# Mutating a helical minibinder against an Rrf2 family regulator

The target is a bacterial transcriptional regulator of the Rrf2 family, and the sequence used here may be a single domain of it.

Target sequence: MRLTYKGDYALKILLDLALKYKPGATQQELVQIKDISKRQDIPFKYLGQIILTLKGAGYIYSKRGHDGGIFLAKHPGKITLGEIVRLTDGPTSPITCVSNTGPSKCDYSKKCPFKGVWEKVRDSVNEIVDNVTIEDMAIKCKANTKNILDYSI

Starting binder: DLLREAVREALFEYYEEVKEEYEGRGDAQAGLDYFLENFDEFADEMVEFAEEQIENYEDLSEEELEDKLDDMYDIMYYYIQKIIEEYEEQQ

In silico complex, binder last:
């Protein structure tokens, strides 16, 4: 698994939006990109790339104009960490020959004595990241905000 | 360059929309003027960004490019706001 700045910033953007998300509301609170950039300390170039990626994948919507902004396109409880990391950074497997989502390029894979080890690493990673949602992180974020000693990390 | 011209057209159109946001306030005129006076430099930066984001842009028609840039509205709008506000903060 490879978590780059793209994955890290994408998760932070989605968390920021999840904190504003109102389940069941007919209209979501719009969040301006400038405010996310400031709160999450994300440079424009990276923020722009990631917003376009998230829009193209259907995770956020936007409304035009000075009263506009962005908001989550789906409930944050439906968004796993693993799917976002795979969207931004590629397969969550340690090597391509055991990837569930990318092409396998290993001609050695049928005879590889290491393949079973990498499959276990893949399964262990996916068990964690595919069972944690953005909603779970928003709940934890709110709990940490109420505990002043935890904000320093 | 078809991408360059499309980006410049979109950026200027969105600048006019941002300008309307500040009309009647009076506290952003220097930033608005600064953006326009340096438009070529900001447009070039946005072209570089668009080249990185739009896959195979050289193969796209003018209409297809316009659609792609329409999807980038929020980013371009924020980019203009950022430049204006940063300039105003330094005044």
């Amino acid at each position: 698994m490879r978590l780059t700045y793209k994955g890290d910033y994408a998760l932070k953007i989605l968390l920021d939006l999840a904190l504003k998300y109102k389940p069941g509301a007919t209209q979501q609170e719009l969040v301006q990109i400038k405010d996310i950039s400031k709160r999450q300390d994300i440079p424009f170039k990276y923020l722009g790339q990631i917003i376009l990626t998230l829009k193209g994948a259907g995770y956020i919507y936007s409304k035009r104009g000075h009263d506009g902004g962005i908001f989550l396109a789906k409930h944050p409880g439906k968004i796993t960490l693993g799917e976002i990391v795979r969207l931004t950074d590629g397969p969550t497997s340690p090597i391509t020959c055991v990837s569930n989502t990318g092409p396998s390029k290993c001609d050695y894979s049928k005879k590889c004595p290491f393949k079973g080890v990498w499959e276990k690493v893949r399964d262990s990673v996916n068990e964690i990241v595919d069972n944690v949602t953005i909603e779970d992180m928003a709940i934890k974020c709110k709990a940490n905000t109420k505990n002043i000693l935890d904000y320093s990390i | 360059d078809l991408l360059r011209e499309a980006v410049r057209e979109a950026l200027f159109e969105y600048y006019e929309e941002v300008k309307e946001e500040y009309e009647g306030r009076g506290d952003a005129q220097a930033g608005l003027d600064y953006f326009l006076e340096n438009f070529d430099e900001f447009a070039d930066e946005m072209v570089e960004f668009a080249e990185e984001q739009i896959e195979n842009y050289e193969d796209l028609s003018e209409e297809e490019l316009e659609d792609k840039l329409d999807d980038m509205y929020d980013i371009m709008y924020y980019y203009i706001q950022k430049i204006i506000e940063e300039y105003e903060e330094q005044q």

On the target, the site is a hydrophobic patch formed by Ile33, Phe44, Leu47, Gly48, Ile51 and Leu52, mostly on helices. Lys34, Lys38, Lys45 and Lys55 border it, along with a strand and loop running from Ser62 through Arg64 to His66. The three-helix binder meets this surface mainly with helix 3, assisted by helices 1 and 2.

All structures and binding outcomes here come from computer models, and none is measured. Mutations are in the binder, and each mutant is compared with the parent, the best design up to that point.

## F49L/D74E

The binder's Phe49, on helix 2, rests on target Gly48, Gln49 and Leu52. Its Asp74, on helix 3, forms a salt bridge with target Lys55 and a hydrogen bond with Ser62. The predicted effect of F49L/D74E on binding is negative. Glu74 keeps both polar interactions, but Leu49 only grazes target Gln49, so losing the ring is the likelier cause.

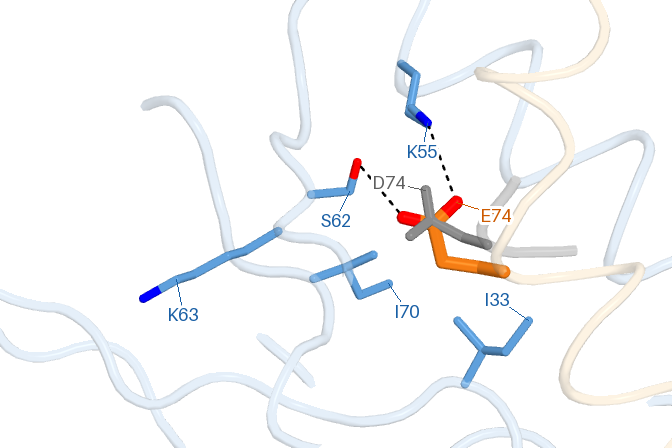
D74E, old side chain gray and new orange, with target residues including Lys55 and Ser62 in blue. Dashes in these pictures mark polar contacts in a single prediction; the discussion ignores those that don't recur across predictions.

## A6V/E51K/E66K

Binder Ala6, Glu51 and Glu66, one on each helix, make no lasting contact with the target. After A6V/E51K/E66K, the predicted affinity is about the same. The new residues also stay off the interface, which probably explains why two charge reversals are tolerated. Binder Tyr77 gains contact with target Gly65, but the parent is retained.

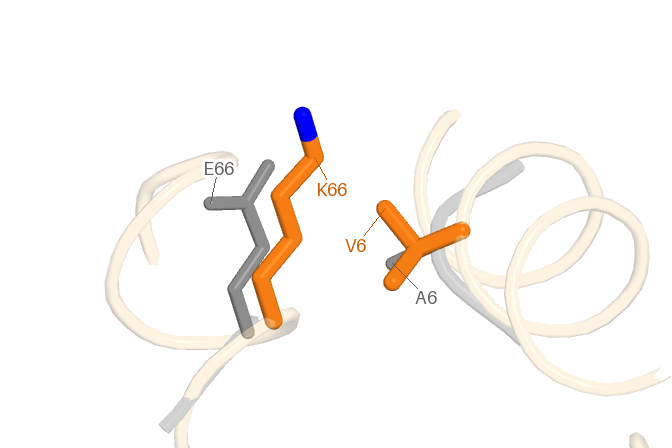
A6V and E66K, with no target residue near enough to draw.

## F49L/E85M

Binder Phe49 covers target Gly48, Gln49 and Leu52, while Glu85, late in helix 3, pairs with target Lys34. My expectation is that F49L/E85M weakens binding. Leu49 has no stable contact, and uncharged Met85 merely brushes the lysine. The binder also loses Asp70's backbone hydrogen bond to target Arg64 and Ile75's contact with target Ile51. Both mutations plausibly contribute.

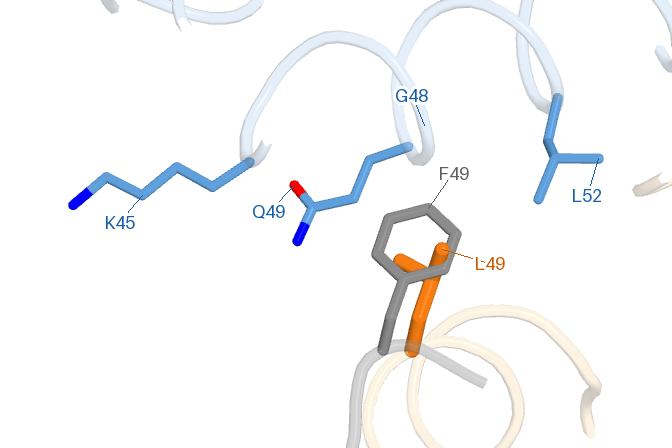
F49L beside target Lys45, Gly48, Gln49 and Leu52.

## Y34N/L69V/M76I

Binder Tyr34 on helix 2, and Leu69 and Met76 on helix 3, have no steady hold on the target. Under Y34N/L69V/M76I, computed affinity goes up, and this mutant becomes the parent. The replacements make no steady contact either, but binder Glu21 now pairs with target Lys34, and Tyr77 lies against target Gly65. The helices may settle differently, though no single mutation can be credited.

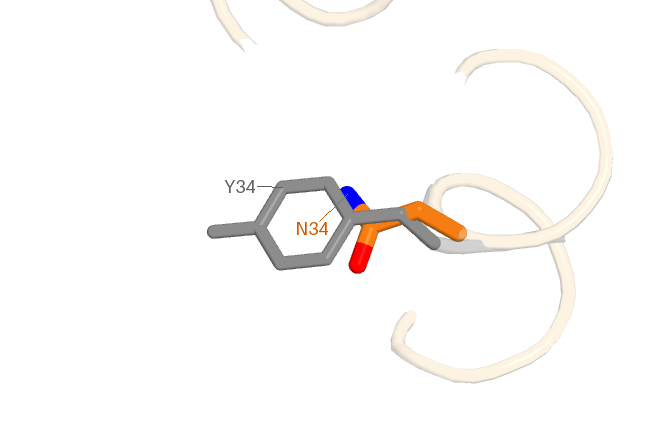
Y34N, with no target residue within drawing range.

## F49T/Q53N/Y73E

On helix 2, Phe49 and Gln53 both lean on target Gln49 and Leu52. On helix 3, Tyr73 lies along target Arg64 and hydrogen-bonds to the Gly65 backbone. The modelled effect of F49T/Q53N/Y73E is strongly negative. No reliable bound arrangement emerges. Shrinking all three side chains probably removes support from both sides of the site.

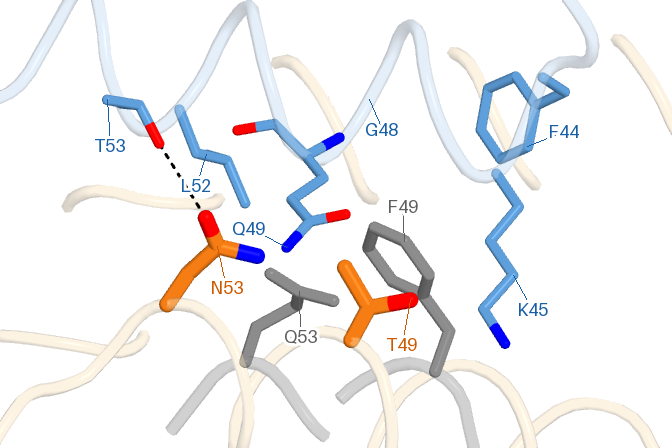
F49T and Q53N near target Phe44, Gly48, Gln49 and Leu52.

## Y14E/V47A

Tyr14, on helix 1, only just reaches target Arg64, and Val47, on helix 2, has no regular target contact. After Y14E/V47A, the predicted affinity is higher, making this the new parent. Glu14 forms a salt bridge with Arg64, while Ala47 stays off the interface. Binder Phe49 adds contact with target Phe44, Tyr73 switches its hydrogen bond from the target's Gly65 backbone to that of Ser62, and Asp70 loses its backbone bond to Arg64. The new charge pair is an appealing explanation, but V47A may contribute.

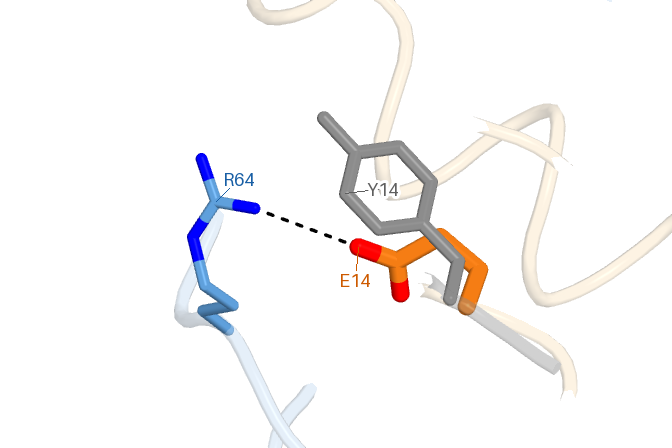
Y14E and target Arg64.

## D74Y/Q81W

On helix 3, Asp74 touches target Ile33 and bonds with Lys55 and Ser62. Gln81 hydrogen-bonds to target Gln32 and rests on Lys34. I expect D74Y/Q81W to weaken binding severely. The complex cannot be modelled with confidence. Two bulky rings probably crowd the interface, and tyrosine cannot supply the lost salt bridge.

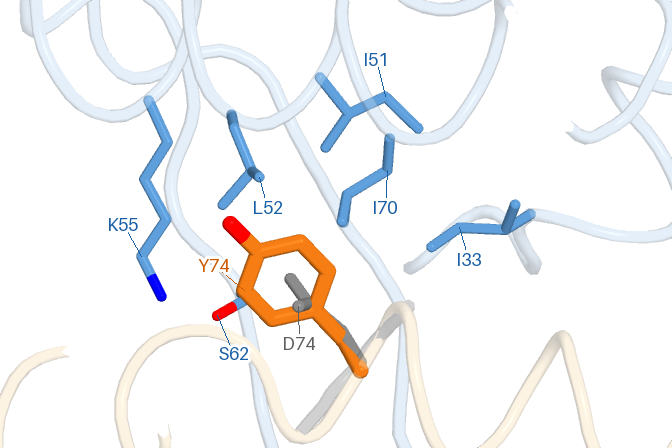
D74Y among target Ile33, Ile51, Lys55 and Ser62.

## E14K/E17D/E21Q

Three glutamates line helix 1. Glu14 pairs with target Arg64, Glu17 skims Gly65 and His66, and Glu21 pairs with Lys34 while touching His66. Under E14K/E17D/E21Q, predicted affinity goes down sharply. Lys14 puts a positive charge near target Arg64, Asp17 loses contact, and Gln21 scarcely reaches target Lys34. Repulsion and two missing salt bridges suggest that this face needs its negative charge.

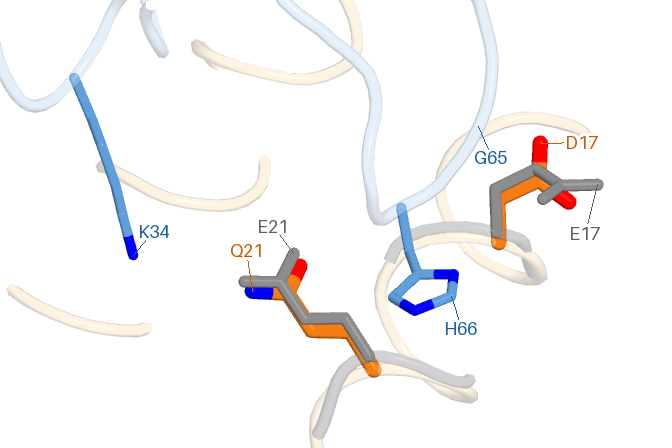
E21Q and E17D near target Lys34, Gly65 and His66.

## Q53L/Y73W

Binder Gln53 touches target Leu52. Tyr73 lies across target Ser62, Lys63 and Arg64, hydrogen-bonding to the Ser62 backbone. The computed effect of Q53L/Y73W on binding is strongly negative. Trp73 covers the same residues without that bond. Leu53 touches target Gln49 and Leu52, but binder Phe49 loses both. The leucine may displace the phenylalanine, compounding the lost hydrogen bond.

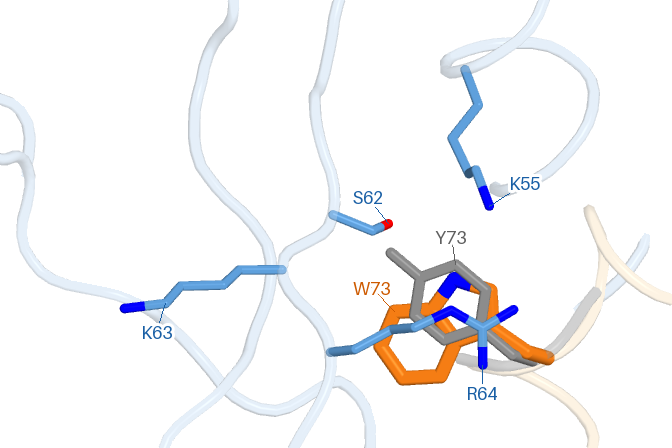
Y73W beside target Lys55, Ser62, Lys63 and Arg64.

## E20I/D74L

Glu20, on helix 1, makes marginal contact with target His66, while Asp74 bonds with target Lys55 and Ser62. After E20I/D74L, the modelled affinity is lower. Ile20 settles against His66, and binder Glu17 gains hydrogen bonds to that histidine. Leu74 touches target Ile33, Ile51 and Lys55 but makes neither polar bond. The added contacts apparently fail to replace what aspartate provides.

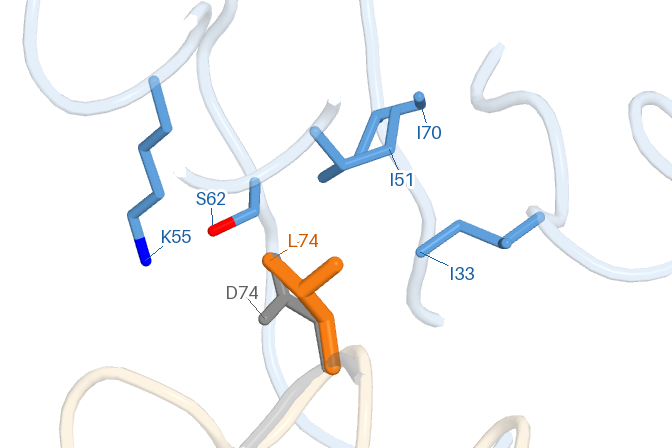
D74L among target Ile33, Ile51, Lys55 and Ser62.

## M46L/D71S

Met46, on helix 2, lightly touches target Phe44. Asp71, on helix 3, holds target Lys55 through a salt bridge and a backbone hydrogen bond. My prediction is that M46L/D71S leaves binding essentially unchanged, so the parent stays. Leu46 is just as peripheral, and Ser71 keeps the backbone bond. This salt bridge seems dispensable, perhaps because binder Asp74 also pairs with Lys55.

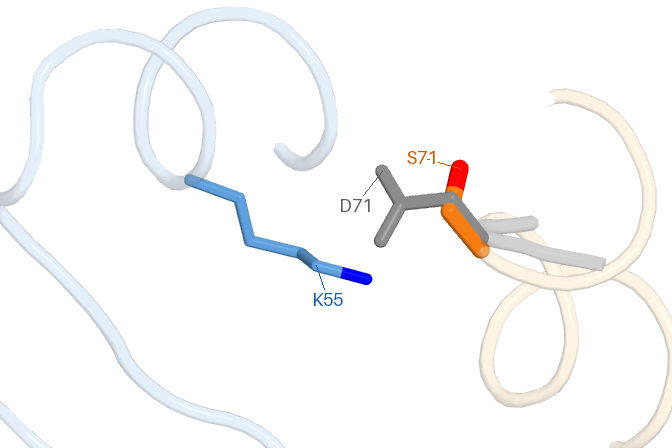
D71S and target Lys55.

## A6V/A47V/V69L

Binder Ala6, Ala47 and Val69 all lack steady target contacts, and the latter two revert here to their starting residues. Under A6V/A47V/V69L, expected affinity goes down. The replacements remain off the interface. Binder Tyr73 gains a bond to the target's Arg64 backbone, but Phe49 leaves target Phe44, Glu52 loses its salt bridge to target Lys45, and Gln81 its bond to target Gln32. Larger side chains may shift the helices, although the contacts do not show how.

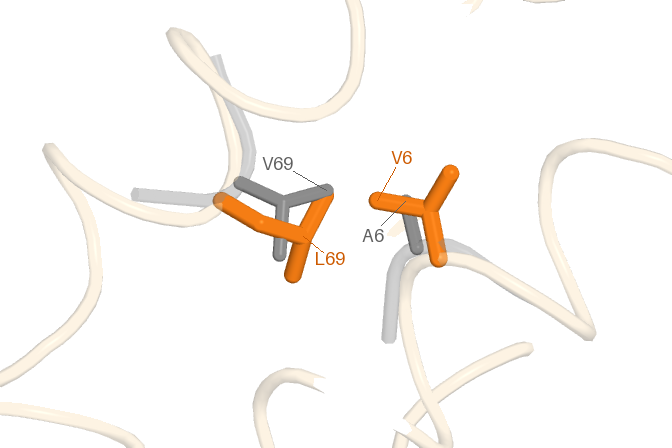
A6V and V69L, with no target residue close enough to show.

## Y73F/I75T

Binder Tyr73 hydrogen-bonds to the target's Ser62 backbone, and Ile75 sits among target Phe44, Gly48, Ile51 and Leu52. The predicted effect of Y73F/I75T is negative. Phe73 keeps the packing but lacks the bonding hydroxyl. Smaller, more polar Thr75 no longer reaches target Ile51 or Leu52. Either loss could account for the result.

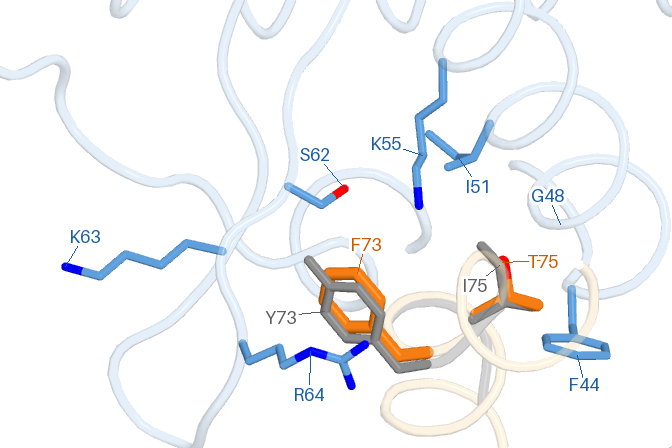
Y73F and I75T with target Phe44, Gly48, Ile51, Ser62 and Arg64.

## F49L/Y73E/D74I

Binder Phe49 covers the target's hydrophobic patch, Tyr73 lies along its Ser62 to Arg64 stretch, and Asp74 bonds with its Lys55 and Ser62. After F49L/Y73E/D74I, the computed affinity is much lower. Leu49 makes only glancing contacts, and Ile74 packs without polar bonds. Glu73 pairs with target Arg64, but binder Asp70 loses its own bridge to that arginine, and the Glu21 and Glu52 bridges also disappear. One new charge pair seems poor compensation.

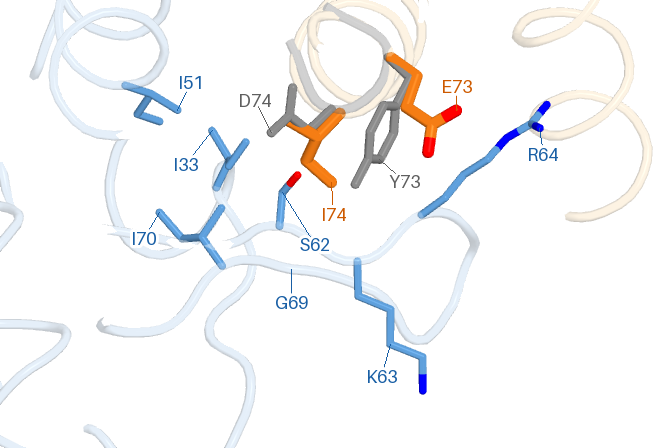
D74I and Y73E near target Ile33, Ser62, Lys63 and Arg64.

## D70W/D74Y/Y78D

Along helix 3, Asp70 pairs with target Arg64 and Asp74 with Lys55. Tyr78 nestles among target Ile33, Lys34, Phe44 and Leu47 and hydrogen-bonds to Ser37. I predict that D70W/D74Y/Y78D greatly weakens binding. The model finds no dependable placement. The likely problem is inverted chemistry, with rings facing positive charges and an acid facing a largely hydrophobic pocket.

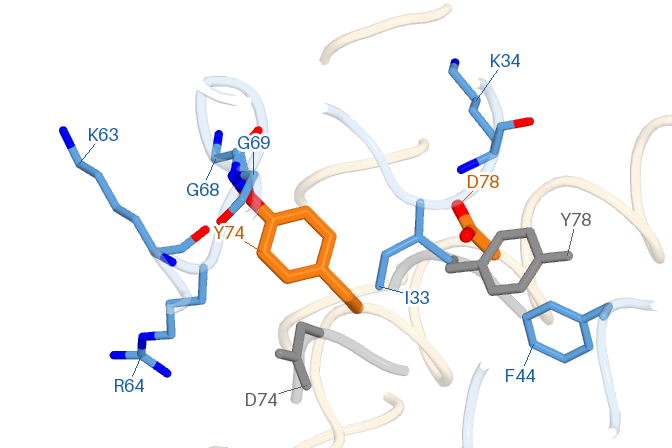
D74Y and Y78D near target Ile33, Lys34, Phe44 and Arg64.

## E17V/Y77N

Binder Glu17 skims target Gly65 and His66, while Tyr77, on helix 3, rests on both. Under E17V/Y77N, modelled affinity goes down. Val17 remains marginal, Asn77 has no lasting contact, and binder Glu21 loses its bridge to target Lys34. Asparagine is probably too small to cover the loop, though the valine may also matter.

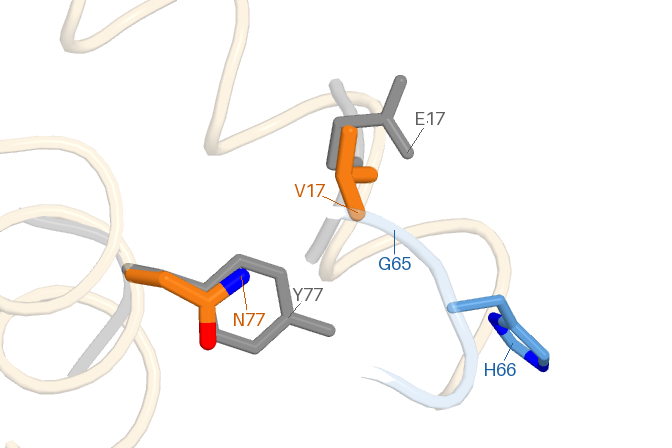
E17V and Y77N beside target Gly65 and His66.

## The resulting design

The best design is the Y14E/V47A mutant, which also carries Y34N/L69V/M76I. It is predicted to bind far better than the starting binder, with a confidently modelled interface.

Final binder: DLLREAVREALFEEYEEVKEEYEGRGDAQAGLDNFLENFDEFADEMAEFAEEQIENYEDLSEEELEDKVDDMYDIIYYYIQKIIEEYEEQQ

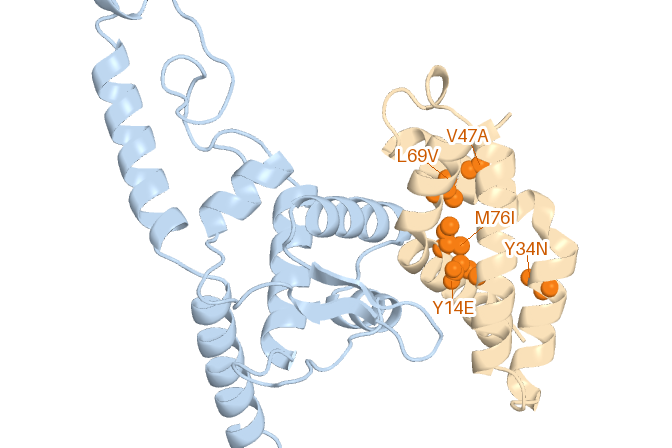
The final complex, target pale blue and binder pale orange, with side chains that differ from the start as orange spheres.

## What this target wants

The predictions favor a hydrophobic center, with binder Phe49, Ile75 and Tyr78 on the patch around target Phe44. Beside it, they favor Tyr73, whose hydroxyl can bond to the target backbone, and Tyr77 over the target's Gly65 and His66 loop.

Around that center, they favor acids: binder Asp74 facing target Lys55 and Ser62, Glu14 and Asp70 facing Arg64, Glu21 and Glu85 facing Lys34, and Glu52 facing Lys45. The binder's acid at 71 appears optional. Away from the interface, they favor keeping Asn34, Ala47, Val69 and Ile76.

They disfavor shrinking the binder's contacting rings, placing hydrophobic or aromatic residues at its position 74, and bringing positive charge near target Arg64. Every mutant combines several changes, so these preferences for individual positions remain inferences.